# Nanobody design against the addiction module toxin RelE from Candidatus Pacearchaeota

Target sequence: MEIKEAKELLEKYSKEDFEFGKLEKYLLNRIKATKEEVVEDLFSLKNLKFVEKQRVNKELRYALFYVYSKRKGRVYIITIRDRLRVITAYPLGRKTLSKYNKKRFKNLEIQ

Starting nanobody (the binder, numbered sequentially along its chain): EVQLVESGGGLVQAGGSLRLSCVASGISVRISDLAWYRQPPGNERDWVATIYFDYIDYADSVKGRFTVSRDNAKNTLYLQMNSLEPEDTATYYCWDQFNDIWGQGTLVTVSS

The predicted pose of the binder on its target:
């Protein structure tokens, strides 16, 4: 999915349209983040580098790949219906970031 | 109706190996956020491993000894346990984070 298309889709939603699934505290602990940091990522779209559409048991999901540095990245998995729901999230490890920095992310532009 | 069924537990000597299975229905293991937990006798449930697509993580106590994996064709999650220690004795559960569903567990006993 093109970053431009993903940005246009996500910009339709406000902070009132955002929610976590029922395991919010578990997921925030996994990614070592505050809810406020997640909201900032999702609304600013700053550091968003790649978006993947995923078809999952007739449900459409978006994987939002954020890269903050050579050593820190994050993925949010969201669904979009009436609200923007984060259903899971996980950190990008150094091996994955290094692979992307060498091959994928050198071709990505901030838009 | 999500269902998770663990199997493969049993009695094994210290230093041995065992492979646990978790057969899923109502979800796809390829696209699900799944975990292994264990509950030692008389203790609380402890996290063991997590797998979601390329994201894999382990508890420090099992790193290098345990490996989580999937067989998408069989819709099955695995836990390969090597270099087993008596402290690994527990009931092992698989967990589906998306639906907050647990299996019934499979007992692993590691003897000296």
């Amino acid at each position: 999915m093109e970053i431009k298309e993903a940005k246009e889709l996500l910009e339709k939603y406000s902070k009132e349209d955002f929610e976590f699934g029922k395991l919010e505290k578990y997921l925030l602990n996994r990614i070592k983040a505050t809810k406020e940091e997640v909201v900032e990522d999702l609304f600013s779209l700053k550091n968003l580098k790649f978006v993947e559409k995923q078809r999952v048991n007739k449900e459409l999901r978006y994987a939002l790949f954020y890269v903050y540095s050579k050593r820190k990245g994050r993925v949010y998995i969201i669904t979009i219906r009436d609200r923007l729901r984060v259903i899971t999230a996980y950190p990008l490890g150094r091996k994955t970031l290094s692979k992307y920095n060498k091959k994928r992310f050198k071709n990505l532009e901030i838009q | 109706e999500v269902q998770l069924v663990e199997s493969g537990g049993g009695l094994v000597q210290a230093g041995g190996s065992l492979r646990l299975s978790c057969v899923a229905s109502g979800i796809s293991v390829r696209i699900s956020d799944l975990a292994w937990y264990r509950q030692p006798p008389g203790n609380e449930r402890d996290w063991v491993a997590t797998i979601y697509f390329d994201y894999i993580d382990y508890a420090d106590s099992v790193k290098g000894r345990f490996t989580v994996s999937r067989d998408n064709a069989k819709n099955t999650l695995y836990l390969q346990m090597n270099s087993l220690e008596p402290e690994d004795t527990a009931t092992y559960y698989c967990w589906d984070q998306f639906n907050d569903i647990w299996g019934q567990g499979t007992l692993v006993t590691v003897s000296s």

All structures and statements about binding here come from computation, not from experiment.

## CDR3 and the helix bearing target Tyr26

Step 1 introduced Q97F into CDR3 of the starting binder. Gln97 had rested against target Leu23 and Tyr26 and hydrogen-bonded to the backbone of target Ile87. The variant came out behind in the prediction, and the starting design remained the incumbent. It could not be placed reliably on the target, so whether the loss of the polar side chain mattered was unclear.

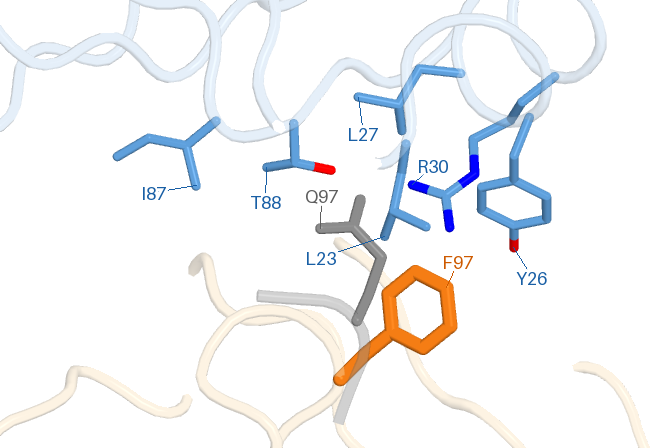
Q97F near target Leu23, Tyr26 and Ile87, with the old side chain in gray, the new one in orange and target residues in blue. Each close-up shows one of several predicted models, with close polar atoms joined by dashes; only those that persist from model to model count as bonds in the text.

Step 2 combined Q97F with D33E in CDR1 and Y55F in CDR2. Binder Asp33 had formed a salt bridge with target Arg30 and a hydrogen bond to Thr88, while binder Tyr55 had lain against target Arg30, Tyr90 and Pro91. Predicted binding was weaker than the incumbent's, and no dependable arrangement emerged. The longer acid or the missing hydroxyl may have contributed, but neither was separated from Q97F.

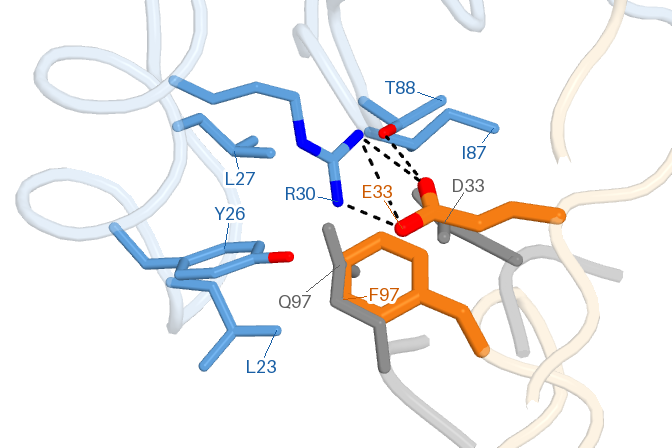
Q97F and D33E with target Leu23, Tyr26, Arg30 and Thr88.

Step 3 paired I31T in CDR1 with Q97A and F98L in CDR3. Besides the Gln97 contacts, these positions had supplied Ile31 against target Val56 and Phe98 against target Arg61, Ile87 and Thr88. The set was expected to hurt and was dropped. Its binding mode was uncertain. All three side chains had become smaller, possibly leaving too little surface to engage the target.

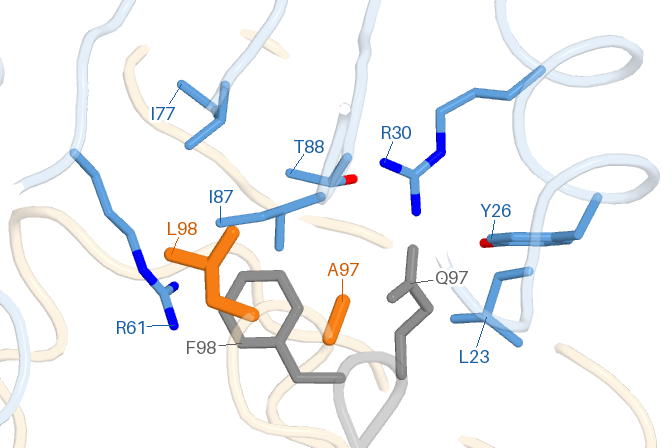
F98L and Q97A with target Tyr26, Arg61, Ile87 and Thr88.

## CDR1, CDR2 and the target's C terminus

Step 4 made D54E in CDR2, where Asp54 had no persistent contact with the target. Predicted binding was stronger, and the variant became the incumbent. Glu54 had no lasting contact either, although neighboring Phe53 now reached target Ile110. Lengthening the acid by a methylene may have shifted the loop, but the contacts at position 54 did not explain the gain.

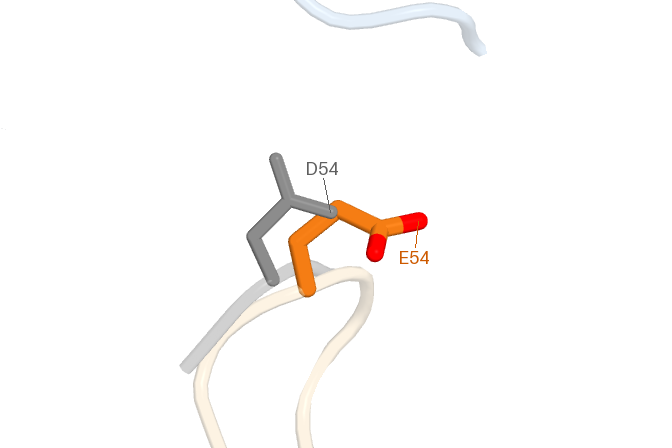
D54E, with no target residue near enough to be drawn.

Step 5 added R30I in CDR1 and Y52R and F53V in CDR2. The binder's own Arg30 had touched target Gln111, Tyr52 had sat against target Ile77, Thr88 and Tyr90, and Phe53 had met target Ile110. The variant fell far behind the incumbent in the prediction and had no well-defined position. Putting a charge in place of Tyr52 on a largely nonpolar patch was one plausible cause, though the other mutations could also have been responsible.

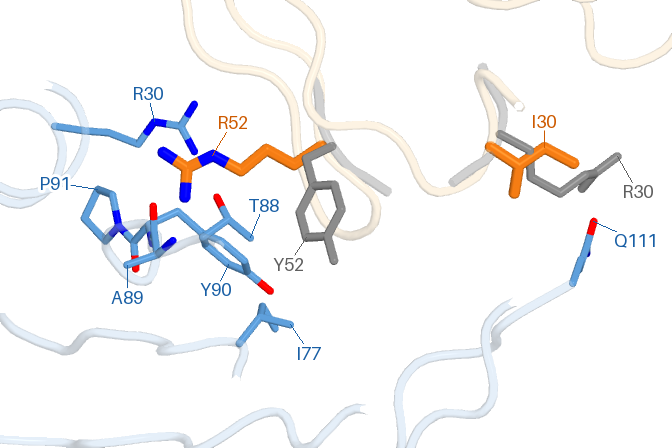
Y52R and R30I, laid onto the earlier design's pose, with target Ile77, Thr88, Tyr90 and Gln111.

Step 6 applied Q97F to the design carrying Glu54, in which Gln97 touched target Leu23 and Tyr26 without the backbone hydrogen bond. Predicted binding was much weaker, and the mutation was not kept. The model offered no trustworthy complex. Since the hydrogen bond was already absent, its loss could not account for this result, and the ring may simply have fitted poorly in this version of the interface.

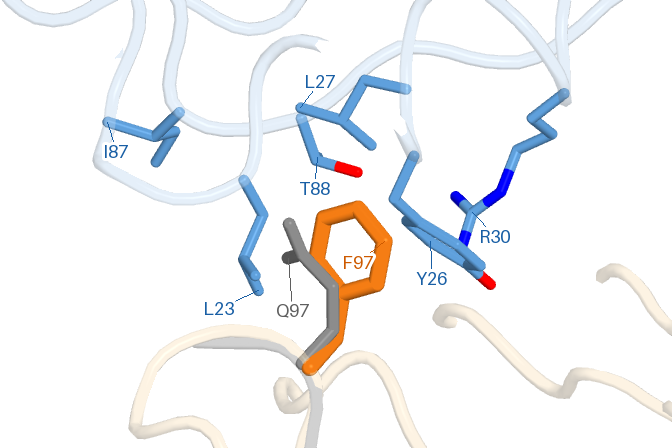
Q97F, superimposed on the earlier design's pose, near target Leu23, Tyr26 and Leu27.

Step 7 tested R30W alone, replacing the binder arginine that touched target Gln111. The mutation was expected to hurt greatly and was discarded. No reliable placement was found. A rigid indole may suit this spot less well than a flexible cation, but the modest original contact did little to explain so large an effect.

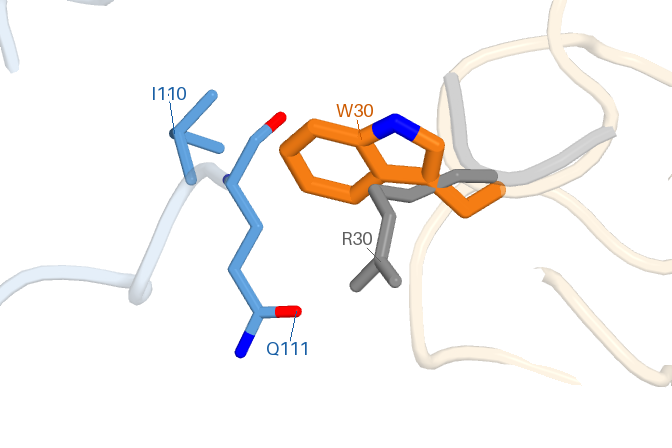
R30W, laid onto the earlier design's pose, beside target Ile110 and Gln111.

## The binder's aspartates and the patch around target Arg30

Step 8 made D100S in CDR3, where Asp100 had only grazed target Leu23. The variant came out far behind in the prediction, leaving the incumbent in place. Its orientation on the target was unresolved. Such a slight contact did not explain the loss, although the negative charge may have helped near target Lys22 or supported the loop's shape.

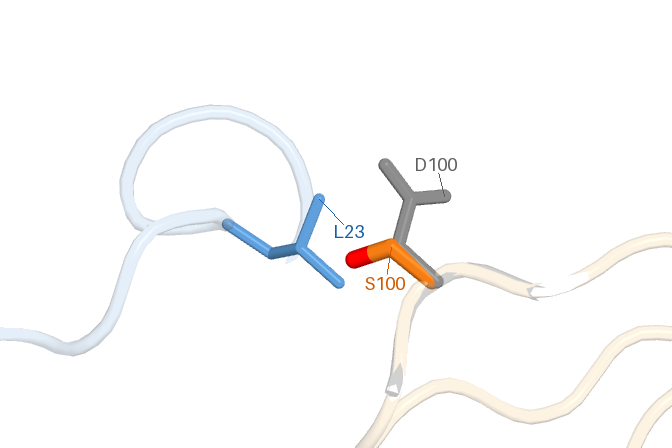
D100S, superimposed on the earlier design's pose, next to target Leu23.

Step 9 introduced D33H at the CDR1 aspartate that paired with target Arg30 and hydrogen-bonded to target Thr88. Predicted binding was far weaker, and Asp33 stayed. The variant lacked a credible binding geometry. Histidine is bulkier and carries no negative charge, so it probably could not replace the salt bridge.

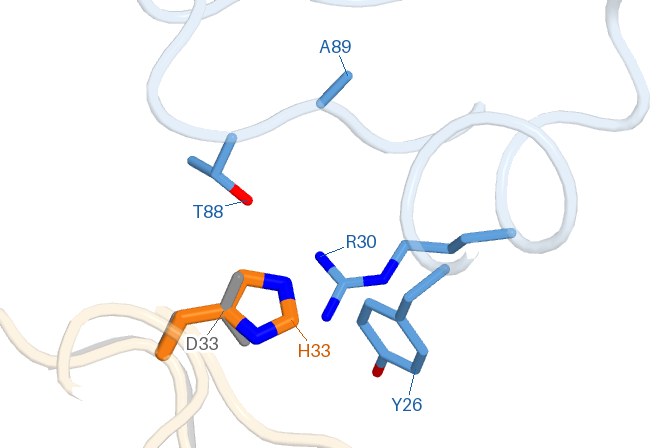
D33H, laid onto the earlier design's pose, with target Tyr26, Arg30 and Thr88.

Step 10 made Y55W, changing the CDR2 ring that lay against target Arg30, Tyr90 and Pro91. The variant finished about level in the prediction, so the incumbent kept Tyr55. Trp55 met the same residues, and a backbone hydrogen bond appeared between binder Ile31 and target Arg61. The site apparently had room for a larger aromatic group but gained little from it.

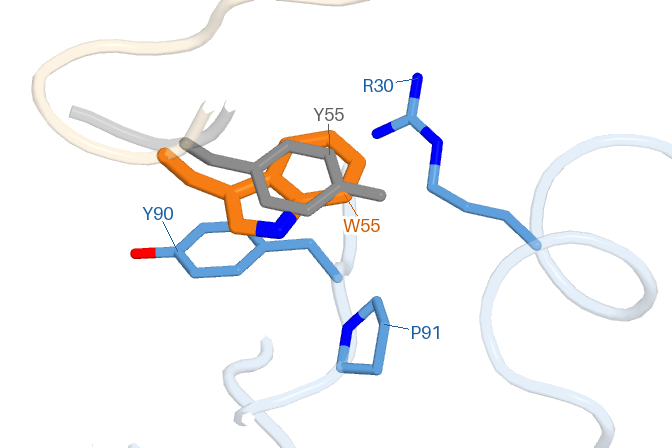
Y55W against target Arg30, Tyr90 and Pro91.

Step 11 tried Y55F alone, removing only the hydroxyl from that same tyrosine. Predicted binding was much weaker than the incumbent's, and the variant, which could not be positioned with confidence, was set aside. Tyrosine and tryptophan both extend further than phenylalanine and carry a polar group, so either feature may have mattered. No hydrogen bond from Tyr55 had been identified to settle the question.

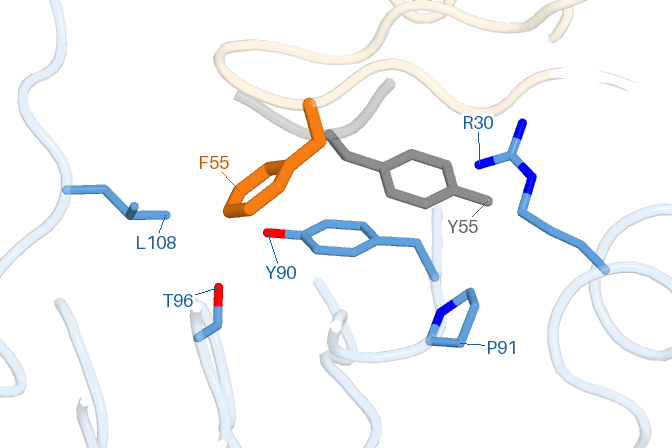
Y55F, superimposed on the earlier design's pose, with target Arg30, Tyr90, Pro91 and Thr96.

## The target's strands and adjoining helices

Step 12 brought together I31N, F53L and F98E, one in each CDR. Ile31 had touched target Val56, Phe53 target Ile110, and Phe98 target Ile87 and Thr88. The combination came out ahead in the prediction and became the incumbent, retaining Glu54. Asn31 still met Val56, and Leu53 brushed target Tyr90. Glu98 stayed against Ile87 and formed a salt bridge with target Arg61, despite lying near the like charge of target Glu59. Elsewhere, binder Glu54 gained a hydrogen bond to target Tyr100, and binder Gln97 reached target Leu27. The new charge pair was a plausible source of the gain, but no mutation was isolated.

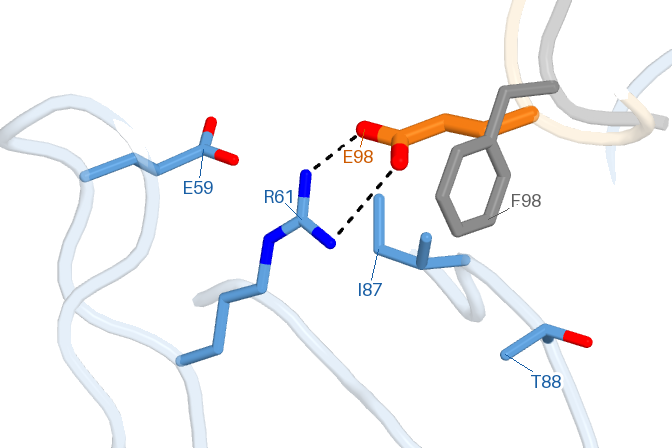
F98E with target Glu59, Arg61, Ile87 and Thr88.

Step 13 made Y55D in the new incumbent, where Tyr55 still covered target Arg30, Tyr90 and Pro91. The mutation was expected to hurt severely and was not adopted. No convincing complex resulted. Although aspartate can pair with arginine, it probably lacked the reach and broad flat surface that tyrosine and tryptophan offered here.

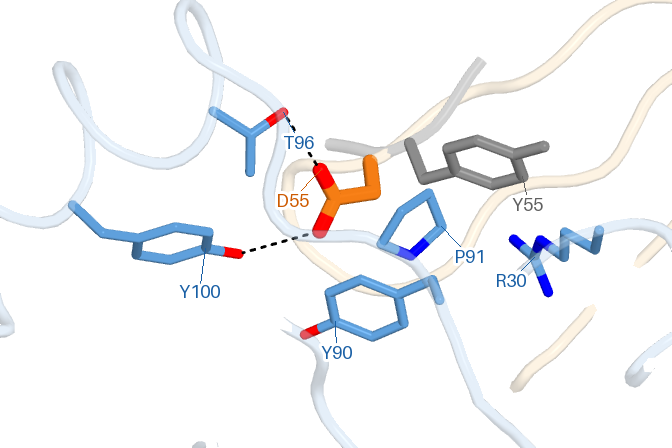
Y55D near target Arg30, Tyr90, Pro91 and Tyr100.

Step 14 returned to Q97F. By then, Gln97 lay against target Tyr26 and Leu27 and hydrogen-bonded to target Thr88. Predicted binding was stronger, and this variant took over as the incumbent. Phe97 nestled among target Leu23, Tyr26, Leu27 and Thr88, a mostly nonpolar setting that suits a phenyl ring. The same mutation had come out behind in steps 1 and 6, so its benefit depended on the mutations of step 12. Replacing adjacent Phe98 with glutamate may have let CDR3 seat the ring, although that link was not tested separately.

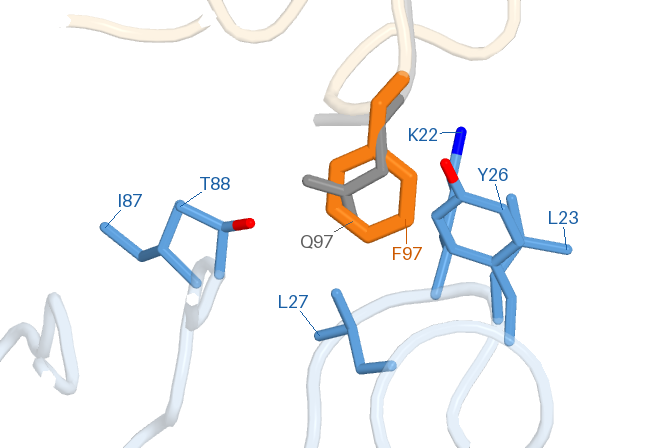
Q97F among target Leu23, Tyr26, Leu27 and Thr88.

## CDR2 and the surface near target Tyr26 and Arg30

Step 15 introduced T50V in CDR2, where Thr50 had made only glancing contact with target Tyr26 and Arg30. The variant came out far behind in the prediction and was not retained. Its placement was unreliable. Valine matches threonine in shape but has a methyl in place of the hydroxyl, suggesting that polarity mattered here, though the faint contacts did not show how.

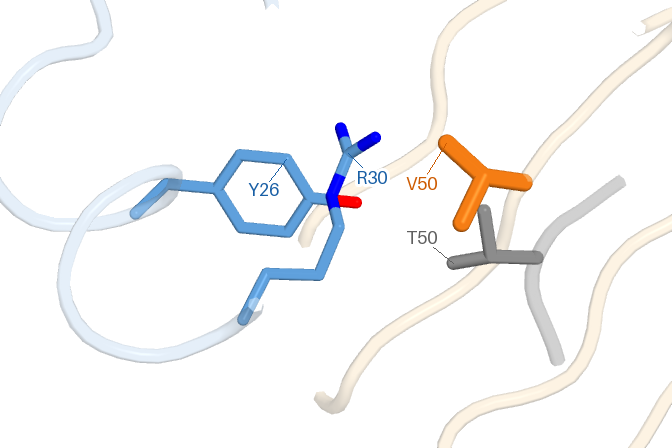
T50V beside target Tyr26 and Arg30.

Step 16 combined D33L, Y55I and D100Y. Asp33 had held its salt bridge to target Arg30 and hydrogen bond to Thr88, Tyr55 had covered target Arg30, Tyr90 and Pro91, and Asp100 had rested against target Lys22. Predicted binding was far weaker, and the incumbent stood. The model did not settle on a binding mode. Two acids near basic target residues and an aromatic ring were lost at once, and any of these losses could have contributed.

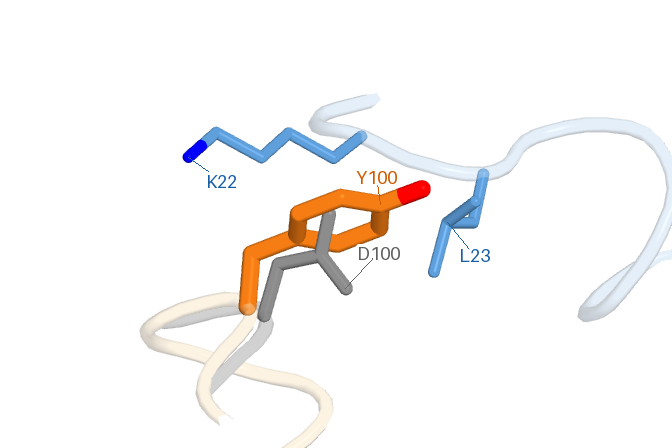
D100Y, laid onto the earlier design's pose, near target Lys22 and Leu23.

Step 17 made Y55L alone, again replacing the ring against target Arg30, Tyr90 and Pro91. The variant ended well behind the incumbent in the prediction, by a large margin, and could not be placed dependably. Together with the other substitutions at this position, it suggested that hydrophobicity alone was insufficient and that a long aromatic side chain with a polar group fitted best.

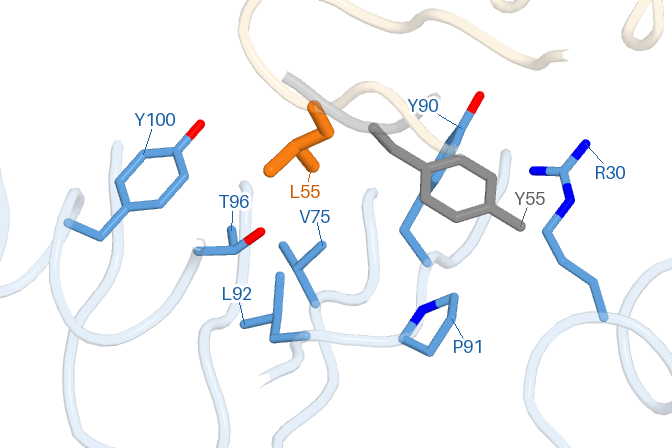
Y55L with target Arg30, Tyr90, Pro91 and Leu92.

## The interface as a whole

The best design was the incumbent from step 14, carrying I31N, F53L, D54E, Q97F and F98E. Its predicted binding was far stronger than that of the starting nanobody, although the modelled interface was only moderately confident.

Final sequence: EVQLVESGGGLVQAGGSLRLSCVASGISVRNSDLAWYRQPPGNERDWVATIYLEYIDYADSVKGRFTVSRDNAKNTLYLQMNSLEPEDTATYYCWDFENDIWGQGTLVTVSS

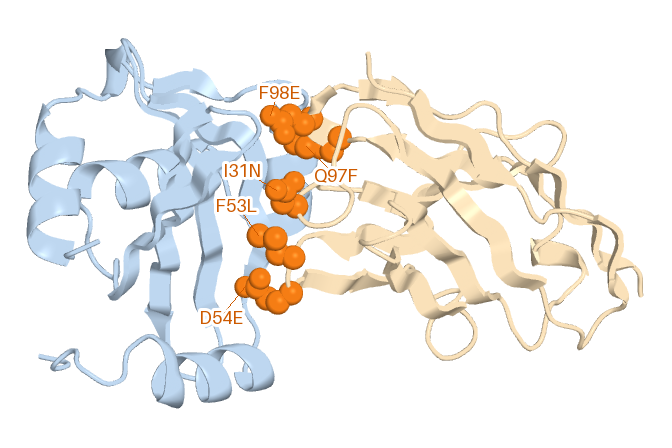
The whole final complex, with the target in pale blue, the binder in pale orange and side chains that differ from the start as orange spheres.

The predictions favored a binder that covered the target's helix and strands with aromatic rings and met its arginines with acids. Binder Trp95 and Phe97 lay against target Leu23 and Tyr26, while Tyr52 covered target Ile77, Thr88 and Tyr90, though Trp95 was never varied and Tyr52 never alone. Position 55, against target Arg30, Tyr90 and Pro91, favored tyrosine or tryptophan. Binder Asp33 paired with target Arg30, Glu98 paired with target Arg61, and Glu54 ultimately hydrogen-bonded to target Tyr90 and Tyr100. Phe97 was favored only once Asn31, Leu53 and Glu98 were present.

The predictions argued against histidine at binder position 33 and against phenylalanine, leucine or aspartate at 55. They also favored keeping the binder's polar Arg30, Thr50 and Asp100, where single replacements were expected to hurt greatly even though the original contacts looked minor.